The starting design is a 74-residue minibinder directed at a DUF3850 domain-containing protein from Mycobacteriales.

Target sequence: MTQHDVKITDHYYSILWNGSKTCELRRDDRDYQIGDTIRFATPGARYYSMEFRVTHVLKNFTGLEPGYVVLSLEHPDAQYERDSRERLAKEVDRLGRSNAGLRDQITKLRKQIGGDR

Starting binder sequence: GPSGKISYEEFSRAALRLAGLAVERFKKGDKDGTREALSLMKQISKRADLNNEDAKRMLERTQKFVDIREKKLQ

This is the structural model for those sequences.
């Protein structure tokens, strides 16, 4: 797993950041691999950006100029967002089981109190 | 801009620089410096001119970025 530092324009970085753009066309000069990370530098920035993870490398595809690749990129916060959704789903499921248990207890008590059914 | 708002370009540049600073400081264990960067991002977000779709998306992403990191710092 390799980290690549590459240049980008302010405009293209802003749309990668905001989620409108999810891929990058690059010269195949760095042996990009799935699982690698990319930090983008812009002309106006003093600091490296967040790390975008390479999820797919398209190369040697008909219609793609030889010597170029298309990198599919995952936003650095995507894993946190997936983990948060999974944690919430588990909590919803836990609450559902708890509610079912309480309903069963209420049904049992109503039968005992009512005594006629 | 016209009502004391900052342009999309100014907002975008500032938000992205502060995000990079926050990430760097967090990696170094500088929690107070991270909180400072996140606070500044919230301040500039209040001044963003939301006159186009890219500005709205940038604001939404910036707010999510701040929320995630504030939770990580708890």
């Amino acid at each position: 797993m390799t980290q690549h530092d590459v240049k980008i324009t302010d405009h293209y970085y802003s749309i990668l950041w905001n989620g409108s753009k999810t891929c990058e066309l690059r010269r195949d000069d760095r042996d990009y691999q799935i699982g690698d990370t990319i930090r983008f530098a812009t002309p106006g920035a003093r600091y490296y950006s967040m790390e975008f993870r390479v999820t797919h490398v398209l190369k040697n595809f008909t219609g793609l100029e030889p010597g170029y690749v298309v990198l599919s990129l995952e936003h650095p916060d995507a894993q946190y967002e997936r983990d948060s959704r999974e944690r919430l789903a588990k909590e919803v499921d836990r609450l559902g089981r708890s509610n079912a248990g309480l309903r069963d207890q209420i049904t049992k008590l109503r039968k005992q109190i009512g005594g006629d059914r | 801009g016209p009502s004391g708002k900052i342009s999309y370009e100014e907002f975008s540049r500032a938000a992205l620089r502060l995000a990079g600073l926050a990430v760097e400081r967090f990696k170094k264990g500088d929690k107070d410096g991270t909180r400072e960067a996140l606070s500044l991002m919230k301040q500039i977000s209040k001044r963003a001119d939301l006159n186009n779709e890219d500005a709205k998306r940038m604001l939404e992403r910036t707010q999510k970025f701040v929320d995630i990191r504030e939770k990580k710092l708890q």

All structures and binding outcomes here come from computation, not measurement.

The binder meets the target with its first and third helices. Binder Leu16, Ala19, Met58, Arg61 and Phe65 gather around target Trp17. Helix 1 also reaches the target loop bearing Tyr47, while helix 3 runs past target Asp77, Tyr80 and Glu81. Each mutant is built on and compared with the best design so far, the incumbent. Substitutions always refer to the binder.

## Mutant 1: Arg61Gln + Arg69His

Arg61 lies against target Trp17, Asn18 and His75, hydrogen-bonds to the Trp17 backbone and forms a salt bridge with Glu81. Arg69 pairs with target Asp77. Predicted affinity falls sharply, and no reliable binding arrangement emerges. Losing two positive charges beside acidic partners is a plausible cause, though their effects cannot be separated.

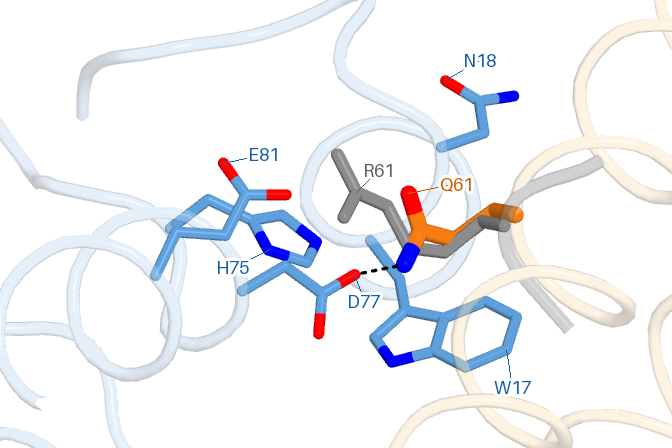
Arg61Gln near target Trp17, Asp77 and Glu81, with the old side chain gray, the new one orange and target residues blue. These views use one predicted model apiece and draw its polar contacts as dashes; the text counts only contacts that most of the models share.

## Mutant 2: Arg57Met

Arg57, on helix 3, touches target Asn18 and hydrogen-bonds to Ser20. The substitution is predicted to be neutral and is not kept. Methionine retains the Asn18 contact without the hydrogen bond, suggesting that this bond contributes little.

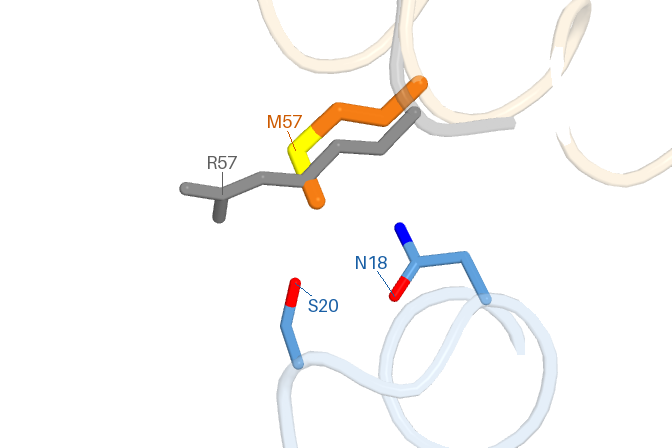
Arg57Met beside target Asn18 and Ser20.

## Mutant 3: Leu21Phe + Phe65Met

Leu21 rests on target Tyr47, and Phe65 on target Trp17 and Met50. Predicted binding is much weaker. The mutant has no dependable placement, so contacts cannot show whether the added bulk at 21 or the lost ring at 65 is responsible.

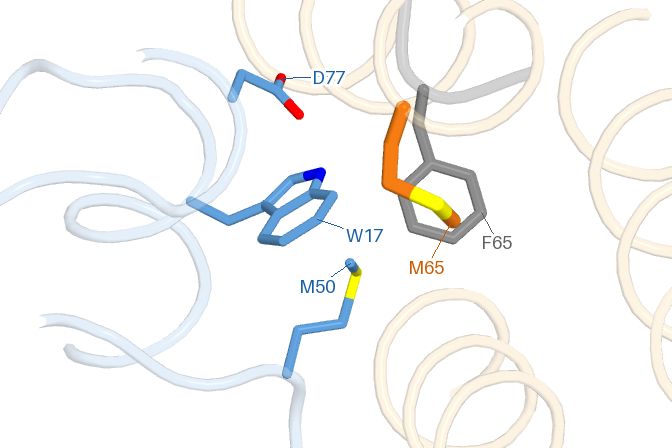
Phe65Met near target Trp17 and Met50.

## Mutant 4: Gly20Asn

Gly20, on helix 1, only grazes target Tyr47 and Tyr48. The substitution is expected to help, and this mutant becomes the incumbent. Asparagine settles against target Tyr48 and hydrogen-bonds to the backbone of Ser49. Its amide probably anchors a loop that glycine, lacking a side chain, cannot grip.

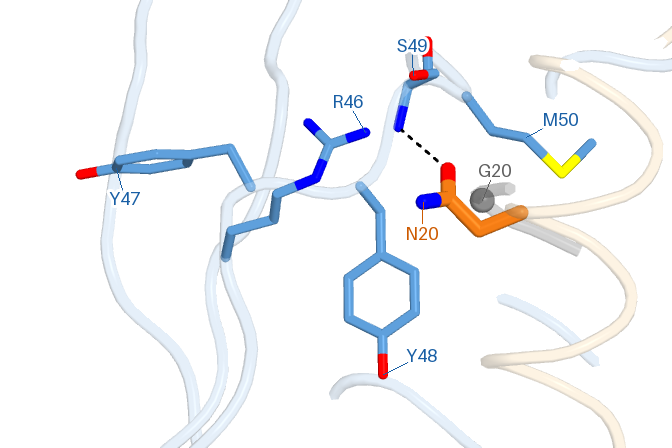
Gly20Asn beside target Tyr47, Tyr48 and Ser49.

## Mutant 5: Lys27Arg + Phe65Tyr

Lys27 has only marginal contact with target Ser49, while Phe65 sits against target Trp17 and Met50. The pair is predicted to be strongly deleterious. Both new residues keep the same partners, so the contacts do not explain the loss. Tyrosine's hydroxyl may suit this nonpolar patch poorly, but it is not tested alone.

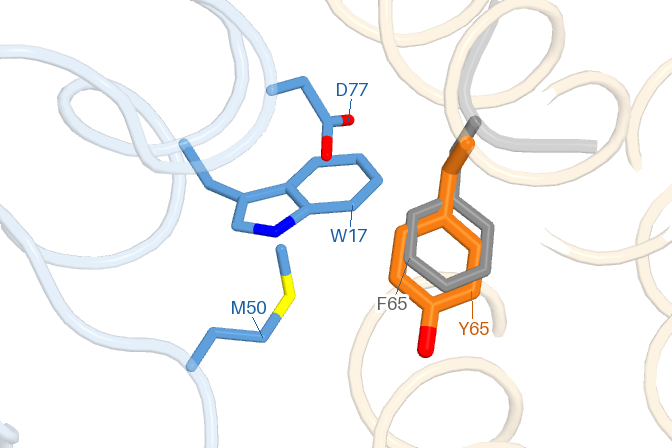
Phe65Tyr with target Trp17 and Met50.

## Mutant 6: Phe65Leu

Here only the ring spanning target Trp17 and Met50 is replaced. Predicted affinity falls steeply. Leucine reaches Trp17 but not Met50; binder Val23 also loses Met50, and the salt bridges of binder Arg61 and Arg69 disappear, despite new hydrogen bonds to target Asn18. Hydrophobicity alone seems insufficient here, and the ring's shape may help seat the helix.

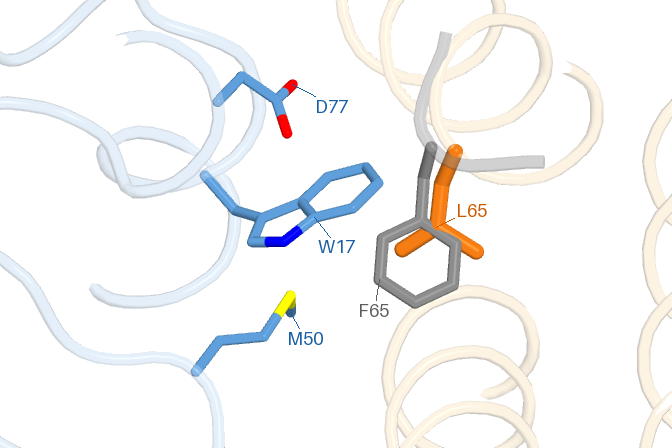
Phe65Leu near target Trp17, Met50 and Asp77.

## Mutant 7: Arg61Asn + Phe65Tyr

Both original residues flank target Trp17, with Arg61 extending to target His75 and Glu81. Predicted binding is far weaker. The binder shifts: Asn61 hydrogen-bonds to target Ser14 and Asn18, and Tyr65 trades target Met50 for Asn18. The new bonds apparently cannot make up for the original fit and salt bridge.

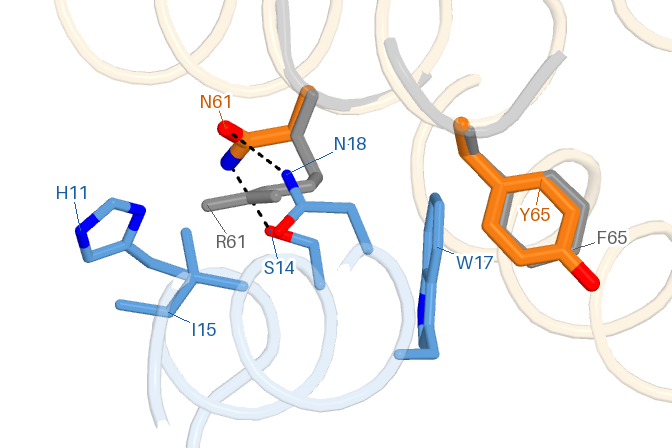
Arg61Asn + Phe65Tyr near target Ser14, Trp17 and Asn18, with the old binder laid onto the new pose.

## Mutant 8: Phe65Arg

The phenylalanine bridging target Trp17 and Met50 gives way to a long, charged side chain. This is expected to hurt badly. Arginine keeps both partners and even adds a salt bridge to target Asp77, although binder Glu24 loses its hydrogen bond to target Ser49. An extra ion pair evidently need not compensate for a well-fitting nonpolar ring.

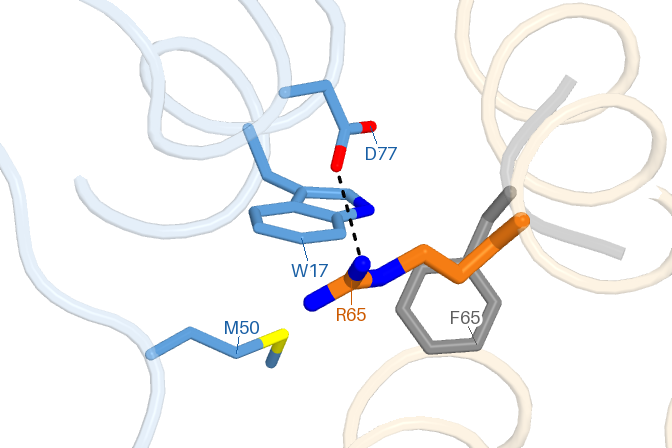
Phe65Arg with target Trp17, Met50 and Asp77.

## Mutant 9: Arg61Thr

Arg61 links target Trp17 and Asn18 to His75 and Glu81. Threonine is predicted to be highly deleterious, leaving no convincing complex. This single substitution shows that the position matters by itself, probably because spanning those partners takes arginine's length and charged tip.

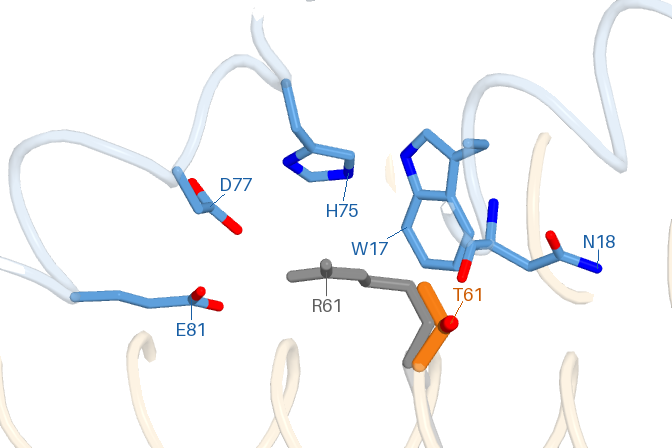
Arg61Thr near target Trp17, His75 and Glu81, with the mutant laid onto the earlier design's pose.

## Mutant 10: Tyr8Phe + Thr62Ser

Tyr8, on helix 1, hydrogen-bonds to target Ser14; Thr62, on helix 3, just brushes target Trp17. Predicted affinity rises, giving a new incumbent. Phe8 lies against target Ser14 and Ile15, while Ser62 remains peripheral. Elsewhere, binder Arg13 pairs with target Asp10, and target Met50 gains binder Ala19 but loses Phe65. Nonpolar contact with Ile15 may contribute, though neither substitution is isolated.

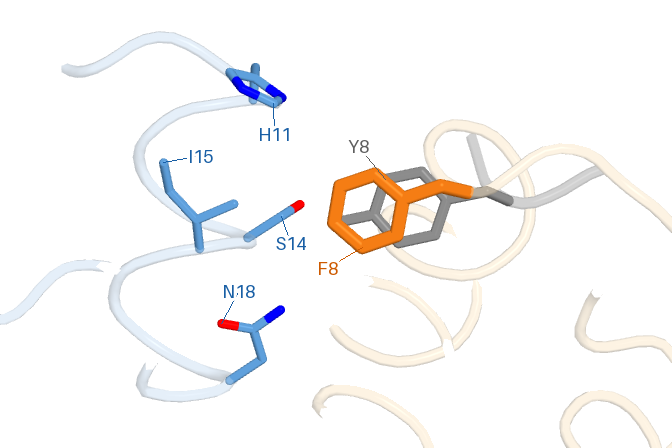
Tyr8Phe beside target Ser14 and Ile15.

## Mutant 11: Arg57Val + Arg61Lys + Ile68Glu

Arg57 touches target Asn18 and Ser20, Arg61 reaches from target Trp17 to Glu81, and Ile68 leans on target Asp77 and Tyr80. Together the substitutions are expected to hurt severely. Val57 retains only Asn18, and Lys61 loses His75 and switches its salt bridge to Asp77. Glu68 brings negative charge near Asp77 and Glu81, so repulsion probably adds to the cost.

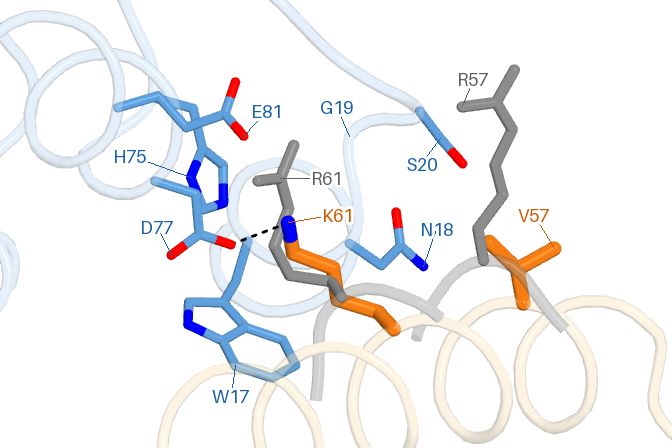
Arg61Lys and Arg57Val near target Trp17, Asn18, Asp77 and Glu81.

## Mutant 12: Arg69Glu

Arg69 forms a salt bridge with target Asp77. With its charge reversed, predicted binding is much weaker. Glutamate finds no lasting partner, and binder Phe8 loses its contacts. Binder Arg61 and Lys64 gain salt bridges without rescuing the mutant, suggesting that this acidic patch favors a positive residue at 69.

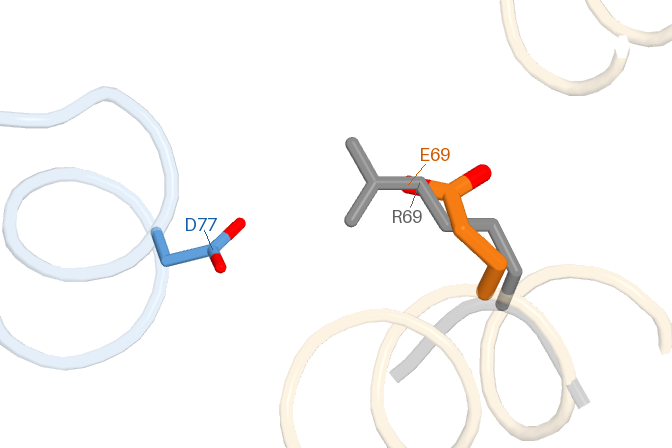
Arg69Glu near target Asp77.

## Mutant 13: Phe8Tyr + Arg13Lys + Ser62Asp

Phe8 touches target Ser14 and Ile15, Arg13 pairs with target Asp10, and Ser62 skims target Trp17. Predicted affinity is essentially unchanged, and the incumbent stays. Tyr8 exchanges Ile15 for hydrogen bonds to target Ser14 and Asn18, Lys13 preserves the salt bridge, and Asp62 remains marginal. Restoring tyrosine without a clear penalty cautions against crediting Phe8 alone for the earlier gain.

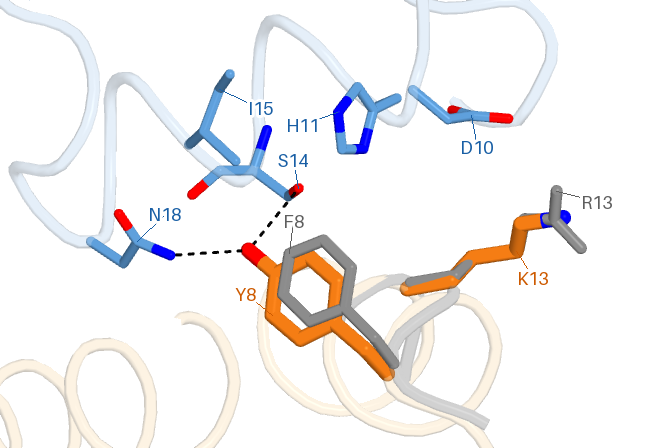
Phe8Tyr and Arg13Lys near target Asp10, Ser14, Ile15 and Asn18.

## Mutant 14: Val23Glu + Phe65Ile

Val23 rests against target Met50, and Phe65 against target Trp17. Predicted affinity falls a long way, with no trustworthy binding mode. Either a charge beside methionine or the loss of the aromatic ring could be responsible.

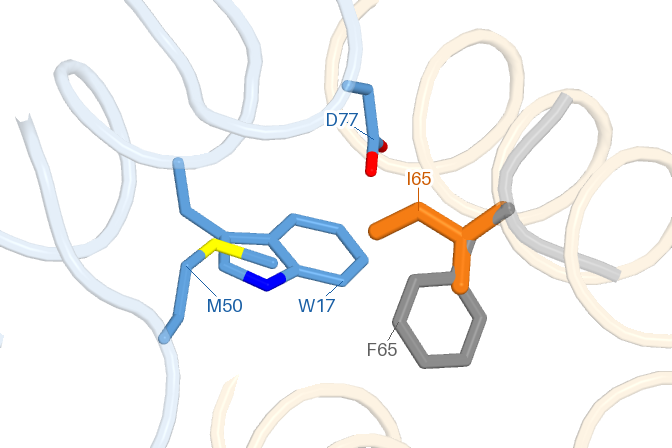
Phe65Ile near target Trp17 and Met50.

## Mutant 15: Ala19Val + Asp54Asn + Lys64Arg

Ala19 touches target Met50, Asp54 hydrogen-bonds to target Asn18 and Ser20, and Lys64 scarcely reaches target Glu81. The combination is predicted to be beneficial and becomes the incumbent. Val19 contacts both Trp17 and Met50 on the target, Asn54 keeps the hydrogen bonds, and Arg64 forms a salt bridge with Glu81. Helix 1 also gains contacts with target Ser49. Fuller packing and better charge pairing may both contribute.

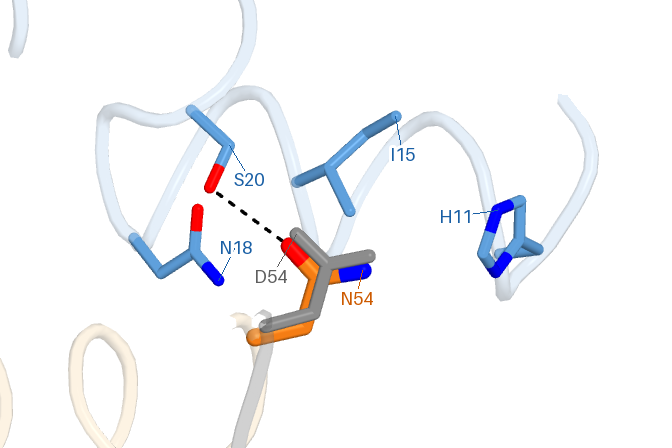
Asp54Asn beside target Asn18 and Ser20.

## Mutant 16: Leu16His + Arg64Glu

Leu16 nestles against target Tyr13, Ser14 and Trp17, while Arg64 pairs with target Glu81. Predicted binding is far weaker, and the binder cannot be placed with confidence. A polar ring in an aromatic patch and an acid facing another acid are both plausible liabilities.

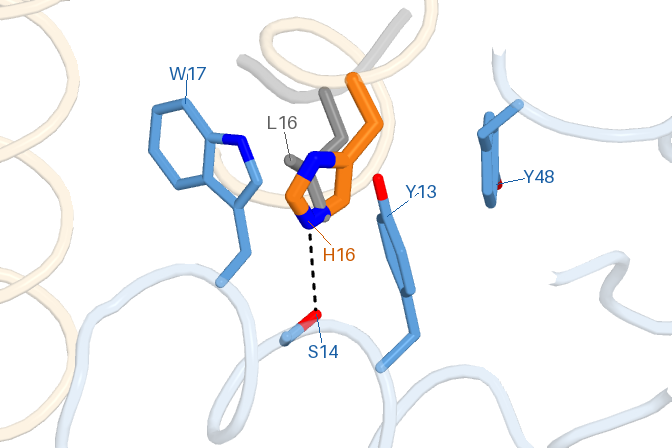
Leu16His near target Tyr13, Ser14 and Trp17.

## What this target wants

The best design is mutant 15, carrying Tyr8Phe + Ala19Val + Gly20Asn + Asp54Asn + Thr62Ser + Lys64Arg. Its modelled interface is confident, and its predicted binding is much stronger than that of the starting design.

Final binder sequence: GPSGKISFEEFSRAALRLVNLAVERFKKGDKDGTREALSLMKQISKRADLNNENAKRMLERSQRFVDIREKKLQ

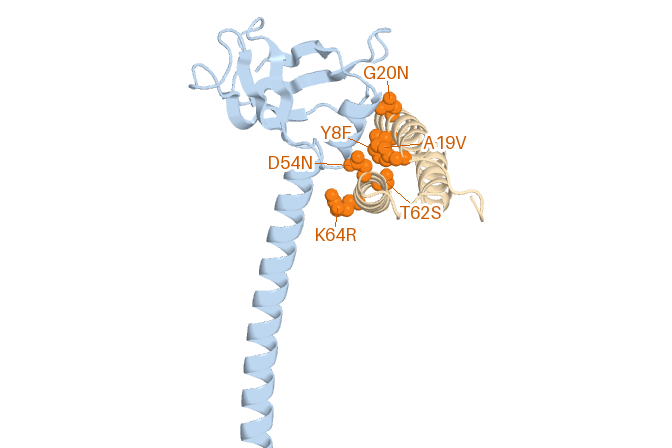
The whole final complex, with the target pale blue, the binder pale orange and side chains that differ from the start as orange spheres.

The predictions favor a nonpolar core around target Trp17 and Met50, supplied by binder Leu16, Val19, Val23, Met58 and Phe65. Every mutant lacking Phe65 fares much worse, including those with leucine or arginine as the only change. Beside this core, they favor an asparagine at binder position 20 to hydrogen-bond with the target's loop backbone.

Along helix 3, the predictions favor positive charge facing target Asp77 and Glu81. Single substitutions support keeping binder Arg61 and Arg69, while the evidence for Arg64 comes only from combinations. Binder positions 8, 13, 57 and 62 appear more tolerant. The changes to avoid are shortening Arg61, replacing Phe65, placing acids opposite the target's acidic patch and, less certainly, putting polar side chains into the core.